# Shaping a minibinder against an alkyl hydroperoxide reductase

The target is alkyl hydroperoxide reductase from Actinoplanes, possibly a single domain of it: MRAVTGLLACLPLFLGACAADAEAADSPFAACTALPSTPTANSLPDLKLPCFTGQEQVSLRSLRGPAVVNIWASWCQPCRKELPIMQQLADTAGDRLTVLGVDTGDSREAGASFAADKSVTFPTLFDEDRKLVNAVGGINLPVTVFLDATGKTYVNLLPLDAAKLTAMIKEHTGVAVTL

The starting design is a helical minibinder of 94 residues: QKSYLTEDTIPQIVIQLLFIVENKDEKIYEQIEEFLERAGKNVLEFIEKHEDKLEKIYEEEIDEYFDDKEKYKKSFKLIKKIVKKILKKLKKKQ

Computed backbone of the complex, before any changes:
């Protein structure tokens, strides 16, 4: 009887340290490849932000209006009521108006979980460093930027209900919606 | 930076500051200081000239977020004090 102590070094395969941050959580958001673009720069800040779904960098200056850019976070209490209204807008307006989210000052996991709980699926950018909200003068969330077809913007810094959102979309983009 | 400080956005910024002060959210406090480094002069000038306009134009928003007008008035006085304190601090850094 020969006792050969075979030390199987299975532990290098213990790549449980392979919990990679690069593994994007399951994203509830649509891909950003469908976002309408134009070579004519609009009045949004000159920023590129990663798409939440995937790693594509999206230039805000290239976004074609009419659009609504909604800046939110999972830790933002008024965003809990507003985000479902933004999803209803996306569903109702279809191709007549782009709805683009910007998840701001968040972890990807927290933003994804929050949006999934609200059944929110419109295309969304990830802005960990709060670049967009700072560039438009917001100090708190939510913030909504309206972009018209000519590239002109209007910045709204206060929470919106459905009636206020509908009125502002008409005023600042010319699109009529019923929410 | 200064493009966002317009006749339309400055009143909204003041309303945001009032909501932050009322809620005393500590994670927003650093954001207030950073923001006021950029915009505090414009905010204070607007407050000093136009505070009556804020109450009239944004009465619906103010009523939604404050239990009573006394809380609103106390928060408004506090935001003026905070803005002035931060602006003095920034002048010393320059």
């Amino acid at each position: 009887m020969r006792a050969v102590t075979g030390l199987l070094a299975c532990l290098p395969l213990f790549l449980g340290a392979c919990a990679a941050d690069a593994e994007a959580a399951d994203s509830p958001f649509a891909a950003c490849t469908a976002l309408p673009s134009t070579p004519t720069a609009n009045s949004l800040p000159d920023l590129k932000l990663p798409c939440f779904t995937g790693q594509e960098q999206v230039s805000l200056r290239s976004l074609r209006g009419p659009a609504v850019v909604n800046i939110w976070a999972s830790w933002c209490q008024p965003c809990r009521k507003e985000l479902p209204i933004m999803q209803q807008l996306a569903d109702t307006a279809g191709d007549r108006l782009t709805v683009l989210g910007v998840d701001t000052g968040d972890s990807r996991e927290a933003g994804a979980s929050f949006a999934a709980d609200k059944s929110v699926t419109f295309p969304t950018l990830f802005d960990e460093d709060r670049k967009l909200v700072n560039a438009v003068g917001g100090i708190n969330l939510p913030v909504t930027v309206f972009l018209d077809a000519t590239g002109k913007t209007y910045v709204n810094l206060l929470p919106l209900d459905a009636a206020k959102l509908t009125a502002m979309i008409k005023e600042h983009t010319g699109v009529a919606v019923t929410l | 930076q200064k493009s966002y400080l317009t006749e339309d956005t400055i009143p909204q910024i003041v309303i945001q500051l009032l909501f932050i002060v009322e809620n005393k959210d500590e994670k927003i406090y650093e954001q207030i200081e950073e923001f006021l480094e950029r915009a505090g002069k414009n905010v204070l000038e607007f407050i000093e000239k136009h505070e009556d306009k804020l109450e009239k134009i944004y009465e619906e928003e103010i009523d939604e977020y404050f239990d009573d007008k006394e809380k609103y008035k106390k928060s408004f006085k506090l935001i003026k004090k905070i803005v002035k304190k931060i602006l003095k601090k920034l002048k010393k850094k320059q």

The site centers on two stretches of the target, Val136 to Asn140 and Val155 to Leu158, which offer hydrophobic side chains alongside exposed backbone. The binder's first helix spans both, and its second lies beside Ile139 and Arg130 of the target.

All structures and outcomes here are computed predictions about the interface, not measurements. Each mutant is built on, and compared with, the best design so far, called the baseline. Replacements always refer to the binder.

## 1. Q12F, F35H, R38P and Y58F

This mutant is predicted to bind more weakly. In the starting design, binder Gln12 hydrogen-bonds to the backbone of target Val155 and Leu157, and Phe35 rests on target Ile139. Arg38 only grazes the target, and Tyr58 makes no lasting contact. The mutant cannot be placed reliably. A bulky ring at position 12 or a proline in helix 2 could be responsible, but their effects cannot be separated.

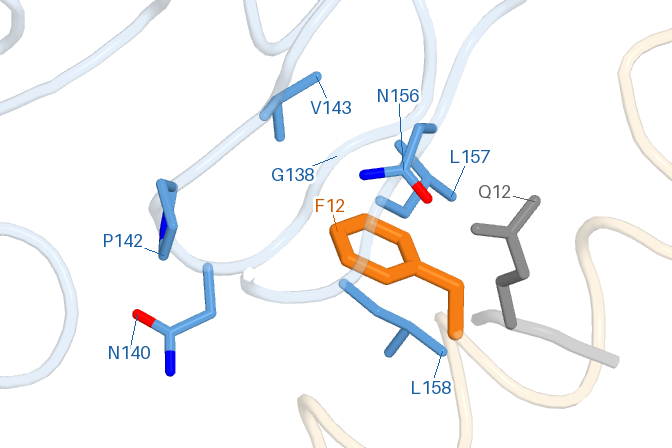
Q12F is laid onto the earlier pose near target Asn156, Leu157 and Leu158, with the old side chain gray, the new one orange and target residues blue. Here and below, any dashes link polar atoms that lie close in one sampled model; the discussion ignores those that don't recur across predictions.

## 2. Q12L

Q12L alone is expected to hurt. Besides bonding to the backbone, binder Gln12 lies against target Leu157 and Leu158. Leucine might seem a natural partner for them, yet no dependable pose emerges. Its branched side chain may fit poorly where the slender glutamine fits well.

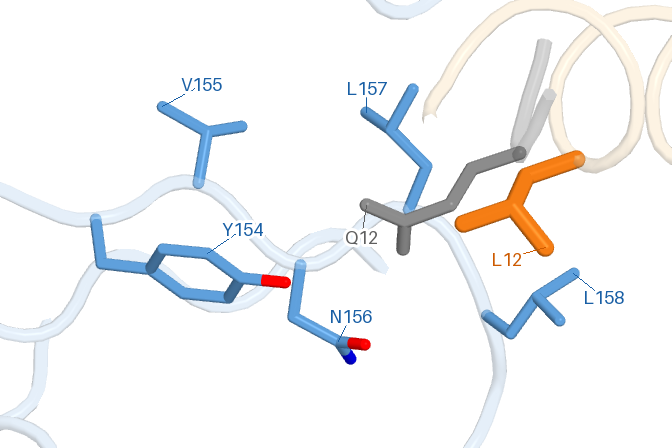
Q12L is shown beside target residues Tyr154 to Leu158.

## 3. T9I and Q16L

The pair is computed to be unfavorable, and the pose becomes uncertain. Binder Thr9 only brushes the target, whereas Gln16 hydrogen-bonds to the backbone of target Ile139, Asn140 and Leu157, bridging both stretches. Leucine's side chain cannot make these bonds, so Q16L is the likelier cause, though it is not tested alone.

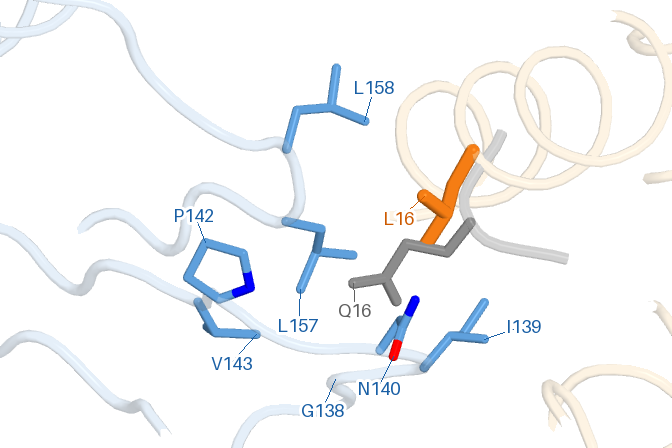
Q16L is shown among target Ile139, Asn140, Leu157 and their neighbors.

## 4. T9H and K89E

With these replacements, the design is predicted to bind much more tightly. Where Thr9 hardly reached, binder His9 packs against target Tyr154 and hydrogen-bonds to the backbone of Val155. A ring that can also donate a hydrogen bond suits such an exposed strand. The pose shifts, and binder Tyr4 gains contacts with target Ser43, Pro45 and Val155, while Gln16 loses its backbone bonds to Ile139 and Asn140.

Position 89, in helix 4, has no steady contact before or after. His9 is therefore the more plausible contributor, although the pair is not separated. Both replacements enter the baseline.

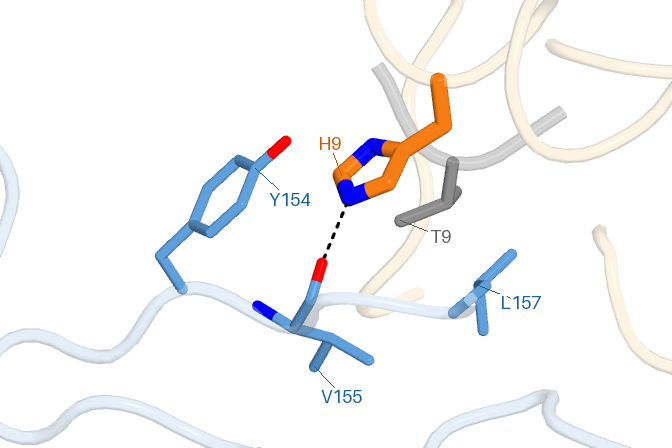
T9H is shown with target Tyr154, Val155 and Leu157.

## 5. F35Y and E61Q

Weaker binding is predicted for this mutant. Binder Tyr35 rests on target Ile139 just as phenylalanine does. Glu61, which began in a salt bridge with target Lys164, has no steady contact in this baseline, and neither does Gln61. The contacts leave the decline unexplained.

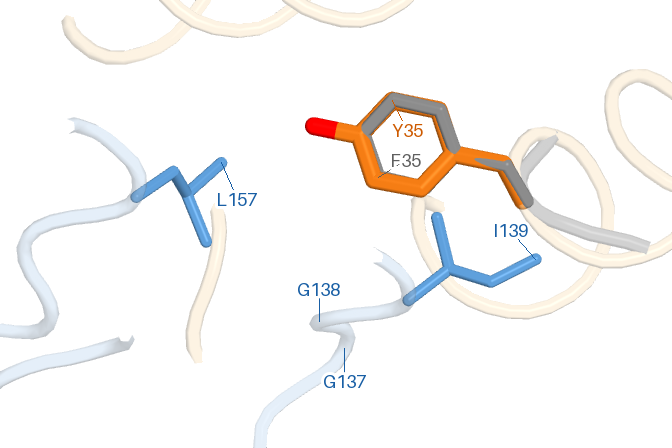
F35Y is shown near target Gly137, Gly138, Ile139 and Leu157.

## 6. A39V

A39V is computed to be favorable and joins the baseline. Neither alanine nor valine at this binder loop position touches the target consistently. The only new encounter puts binder Glu64 near the like-charged target Asp161, which does not explain a gain. Valine may act indirectly by restricting the loop.

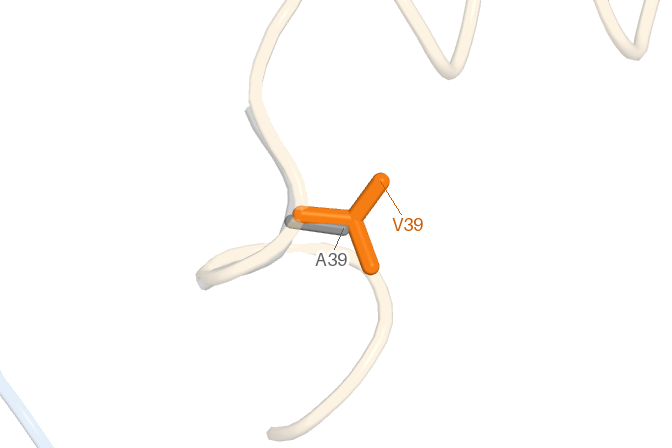
A39V is shown with no target residue close enough to draw.

## 7. I20V

This replacement in helix 1 is expected to hurt. Binder Val20 still meets target Ile139, as isoleucine does, but other contacts rearrange. Binder Gln16 gains contacts, while Arg38 loses its hydrogen bond to target Asn134 and its packing against Gly137. The cost may lie in that rearrangement more than in the missing methyl group.

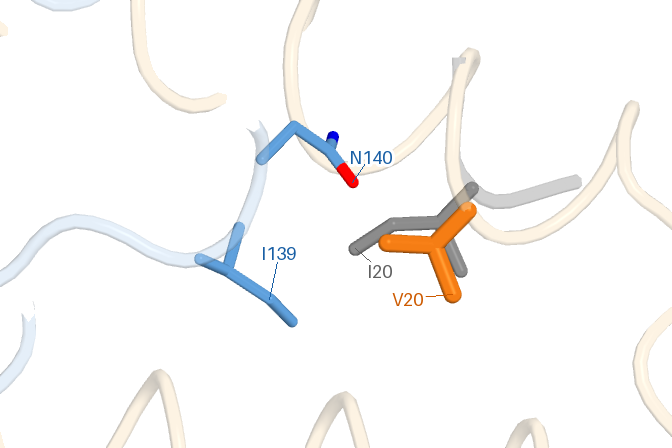
I20V is shown beside target Ile139 and Asn140.

## 8. L5M, H9K, I15M and E34D

The mutant is predicted to bind far more weakly, with no trustworthy pose. In the baseline, binder Leu5 packs against target Gly137, Val155 and Leu157, His9 holds Tyr154 and Val155, and Ile15 meets Leu158. Glu34 has no steady contact. Exchanging several well-seated side chains for more flexible ones may loosen the whole patch, but no single replacement can be blamed.

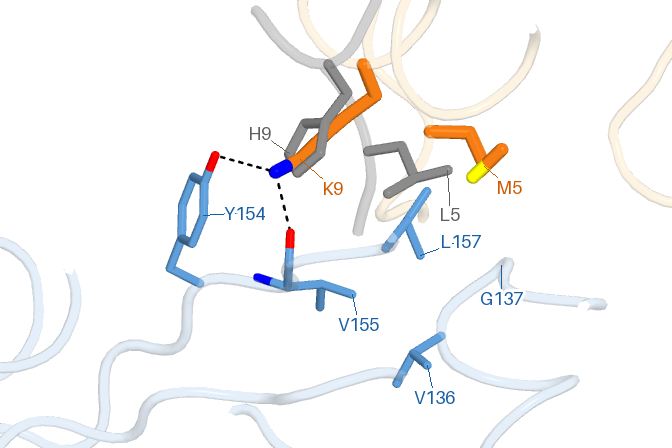
L5M and H9K are shown with target Val136, Gly137, Tyr154, Val155 and Leu157.

## 9. I15Q

On its own, I15Q is computed to be unfavorable. Binder Gln15 keeps the contact with target Leu158, but the pose moves. His9 and Ile13 gain packing, while Leu5 leaves target Val155 and Leu157, and Gln16 loses a hydrogen bond to Asn140. In this setting, the losses apparently outweigh the gains.

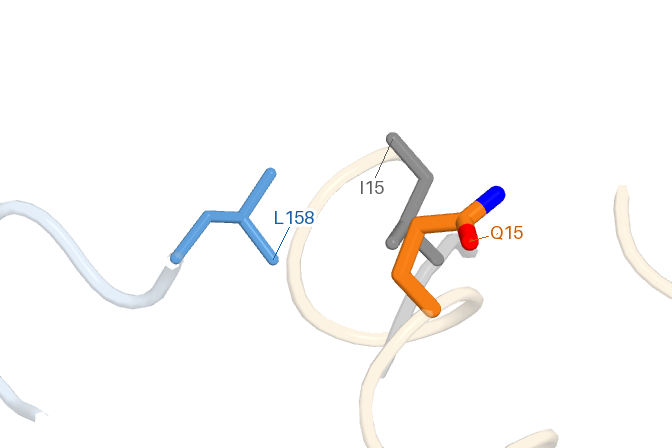
I15Q is shown against target Leu158.

## 10. Y65E

Much weaker binding is predicted for Y65E. Binder Tyr65, in helix 3, packs against target Leu158 and hydrogen-bonds to Lys164. Glutamate could in principle pair with that lysine, but it makes no lasting contact. The pose shifts, and binder Arg38 loses its hold on target Asn134, Gly137 and Gly138. The ring's reach and surface probably help to seat this baseline.

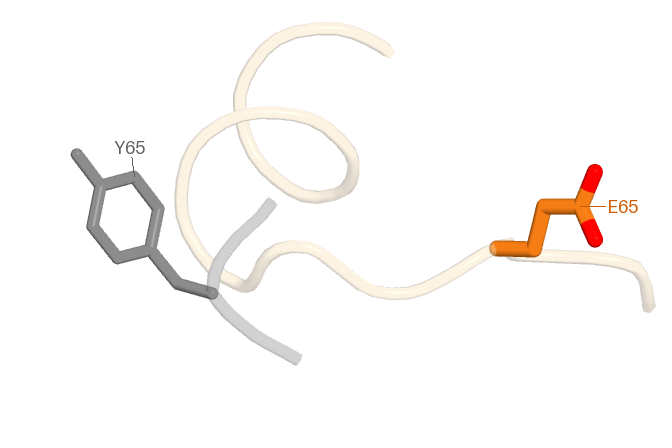
Y65E is shown with the old binder laid onto the new pose and no target residue near enough to draw.

## 11. I15Q, F35H, R38K and V43A

Together these replacements are predicted to tighten binding, and all are carried forward. Binder His35 hydrogen-bonds to the backbone of target Ile139, where phenylalanine only packed. Arg38 held target Asn134, Gly137 and Gly138 but sat close to the like-charged Arg130. Lys38 gives up those contacts and bonds to Arg130 through its own backbone, which may ease repulsion. Ala43 settles against target Gly137, which valine did not steadily touch, and Gln15 stays on Leu158.

The pose shifts, bringing binder Ile13 onto target Ile139 and Leu157. No replacement can take sole credit. I15Q is unfavorable alone, so its partners either outweigh it or change its effect.

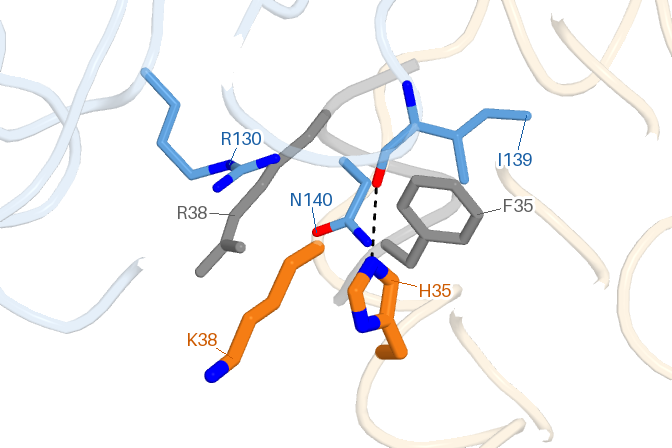
R38K and F35H are shown near target Arg130, Ile139 and Asn140, with the old binder laid onto the new pose.

## 12. Q12F and G40L

This pair is expected to hurt badly. Binder Gln12 now hydrogen-bonds to target Tyr154 and the backbone of Leu157, while the backbone of Gly40 bonds to target Asn134. The mutant has no reliable pose. Phenylalanine may crowd the strand, or leucine may disrupt a turn that depends on glycine's flexibility.

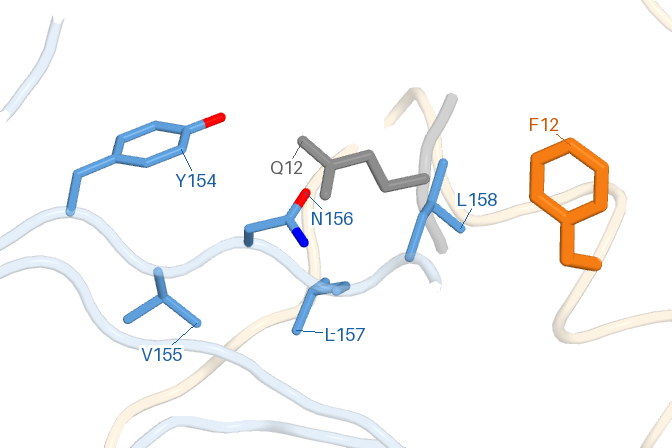
Q12F is laid onto the earlier pose beside target residues Tyr154 to Leu158.

## 13. F19M

Predicted binding is essentially unchanged by F19M, and the baseline stays. Binder Phe19 packs against target Pro78 and Asn140, whereas methionine only skims Asn140. The ring's contacts appear to contribute little.

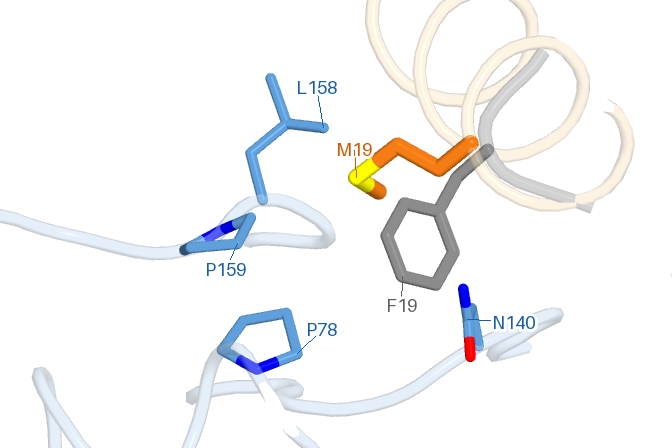
F19M is shown with target Pro78, Asn140, Leu158 and Pro159.

## 14. F19M and I20V

The combination is computed to be neutral and is not kept. Binder Met19 and Val20 touch the target only lightly, around Asn140. I20V is unfavorable in mutant 7, but in the present baseline Ile20 merely grazes target Ile139. Its changed surroundings may explain the tolerance.

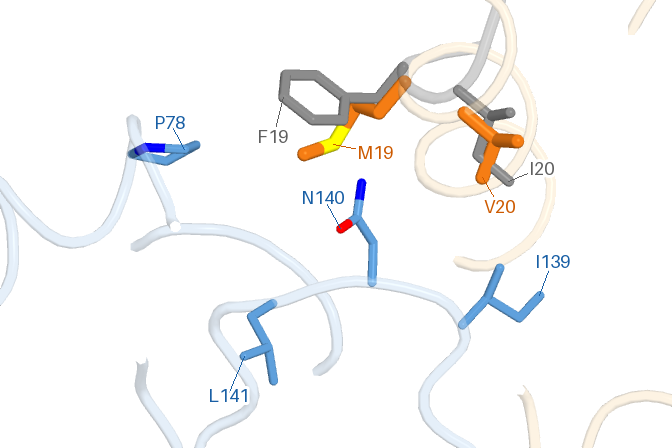
F19M and I20V are shown near target Pro78, Ile139, Asn140 and Leu141.

## 15. Q12F, Q15W, G40V and I47F

These replacements are computed to be strongly unfavorable, and the binder cannot be placed with confidence. Each enlarges a residue already in contact: binder Gln12 with target Tyr154 and Leu157, Gln15 with Leu158, Gly40 with Asn134, and Ile47 with Ile139. Crowding is a reasonable inference, though its source is unresolved.

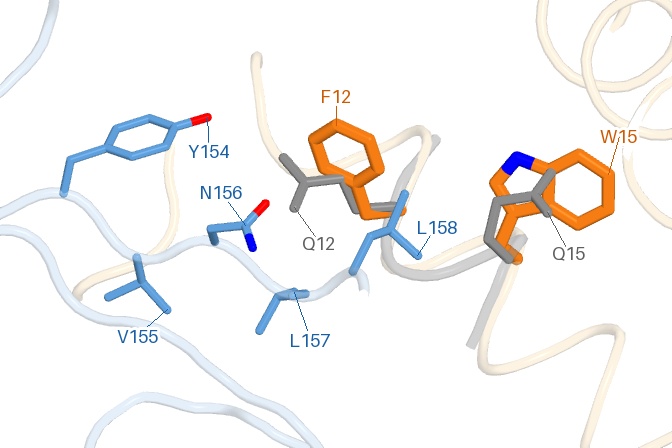
Q12F and Q15W are shown beside target residues Tyr154 to Leu158.

## 16. Q12M

Q12M is expected to make little difference and is not adopted. Binder Met12 loses glutamine's hydrogen bonds but packs against target Asn156, Leu157 and Leu158. Methionine, like glutamine, is unbranched and flexible. Given the results with leucine on an earlier baseline and phenylalanine in combinations, shape may matter more here than polarity.

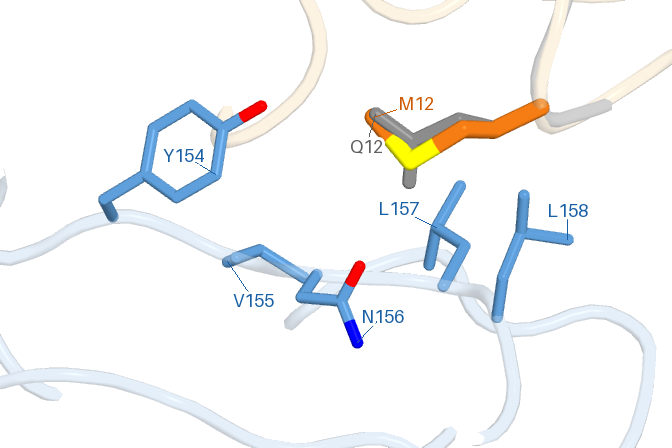
Q12M is shown beside target residues Tyr154 to Leu158.

## The resulting design

Mutant 11 is the best overall, carrying T9H, I15Q, F35H, R38K, A39V, V43A and K89E. It is predicted to bind much more tightly than the starting design, with a confidently modeled interface.

Its sequence is: QKSYLTEDHIPQIVQQLLFIVENKDEKIYEQIEEHLEKVGKNALEFIEKHEDKLEKIYEEEIDEYFDDKEKYKKSFKLIKKIVKKILKELKKKQ

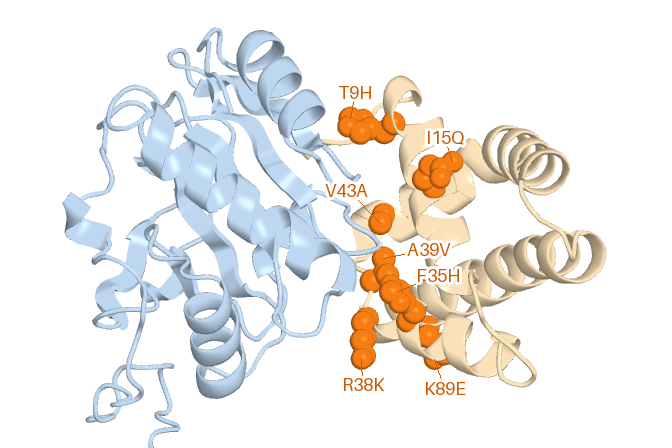
The final complex is shown with the target pale blue, the binder pale orange and side chains that differ from the start as orange spheres.

## What the target wants

The predictions favor a binder that covers target Ile139, Leu157 and Leu158 while hydrogen-bonding to the nearby backbone. Binder Leu5, Ile13, Leu17, Val39 and Ile47 supply hydrophobic packing, and Tyr4 reaches target Ser43 and Pro45. Side chains able to bond to backbone suit positions 9, 16 and 35, filled here by histidine, glutamine and histidine. Position 12 favors a slender, flexible residue, either glutamine or methionine. Small residues at 40 and 43 appear to allow close approach to target Asn134 and Gly137.

The predictions discourage branched or aromatic residues at 12, added bulk across close contacts, and glutamate in place of Tyr65, although that tyrosine is not among the final contacts. Position 19 tolerates methionine, while choices at 15 and 20 need to be judged together with the rest of the design.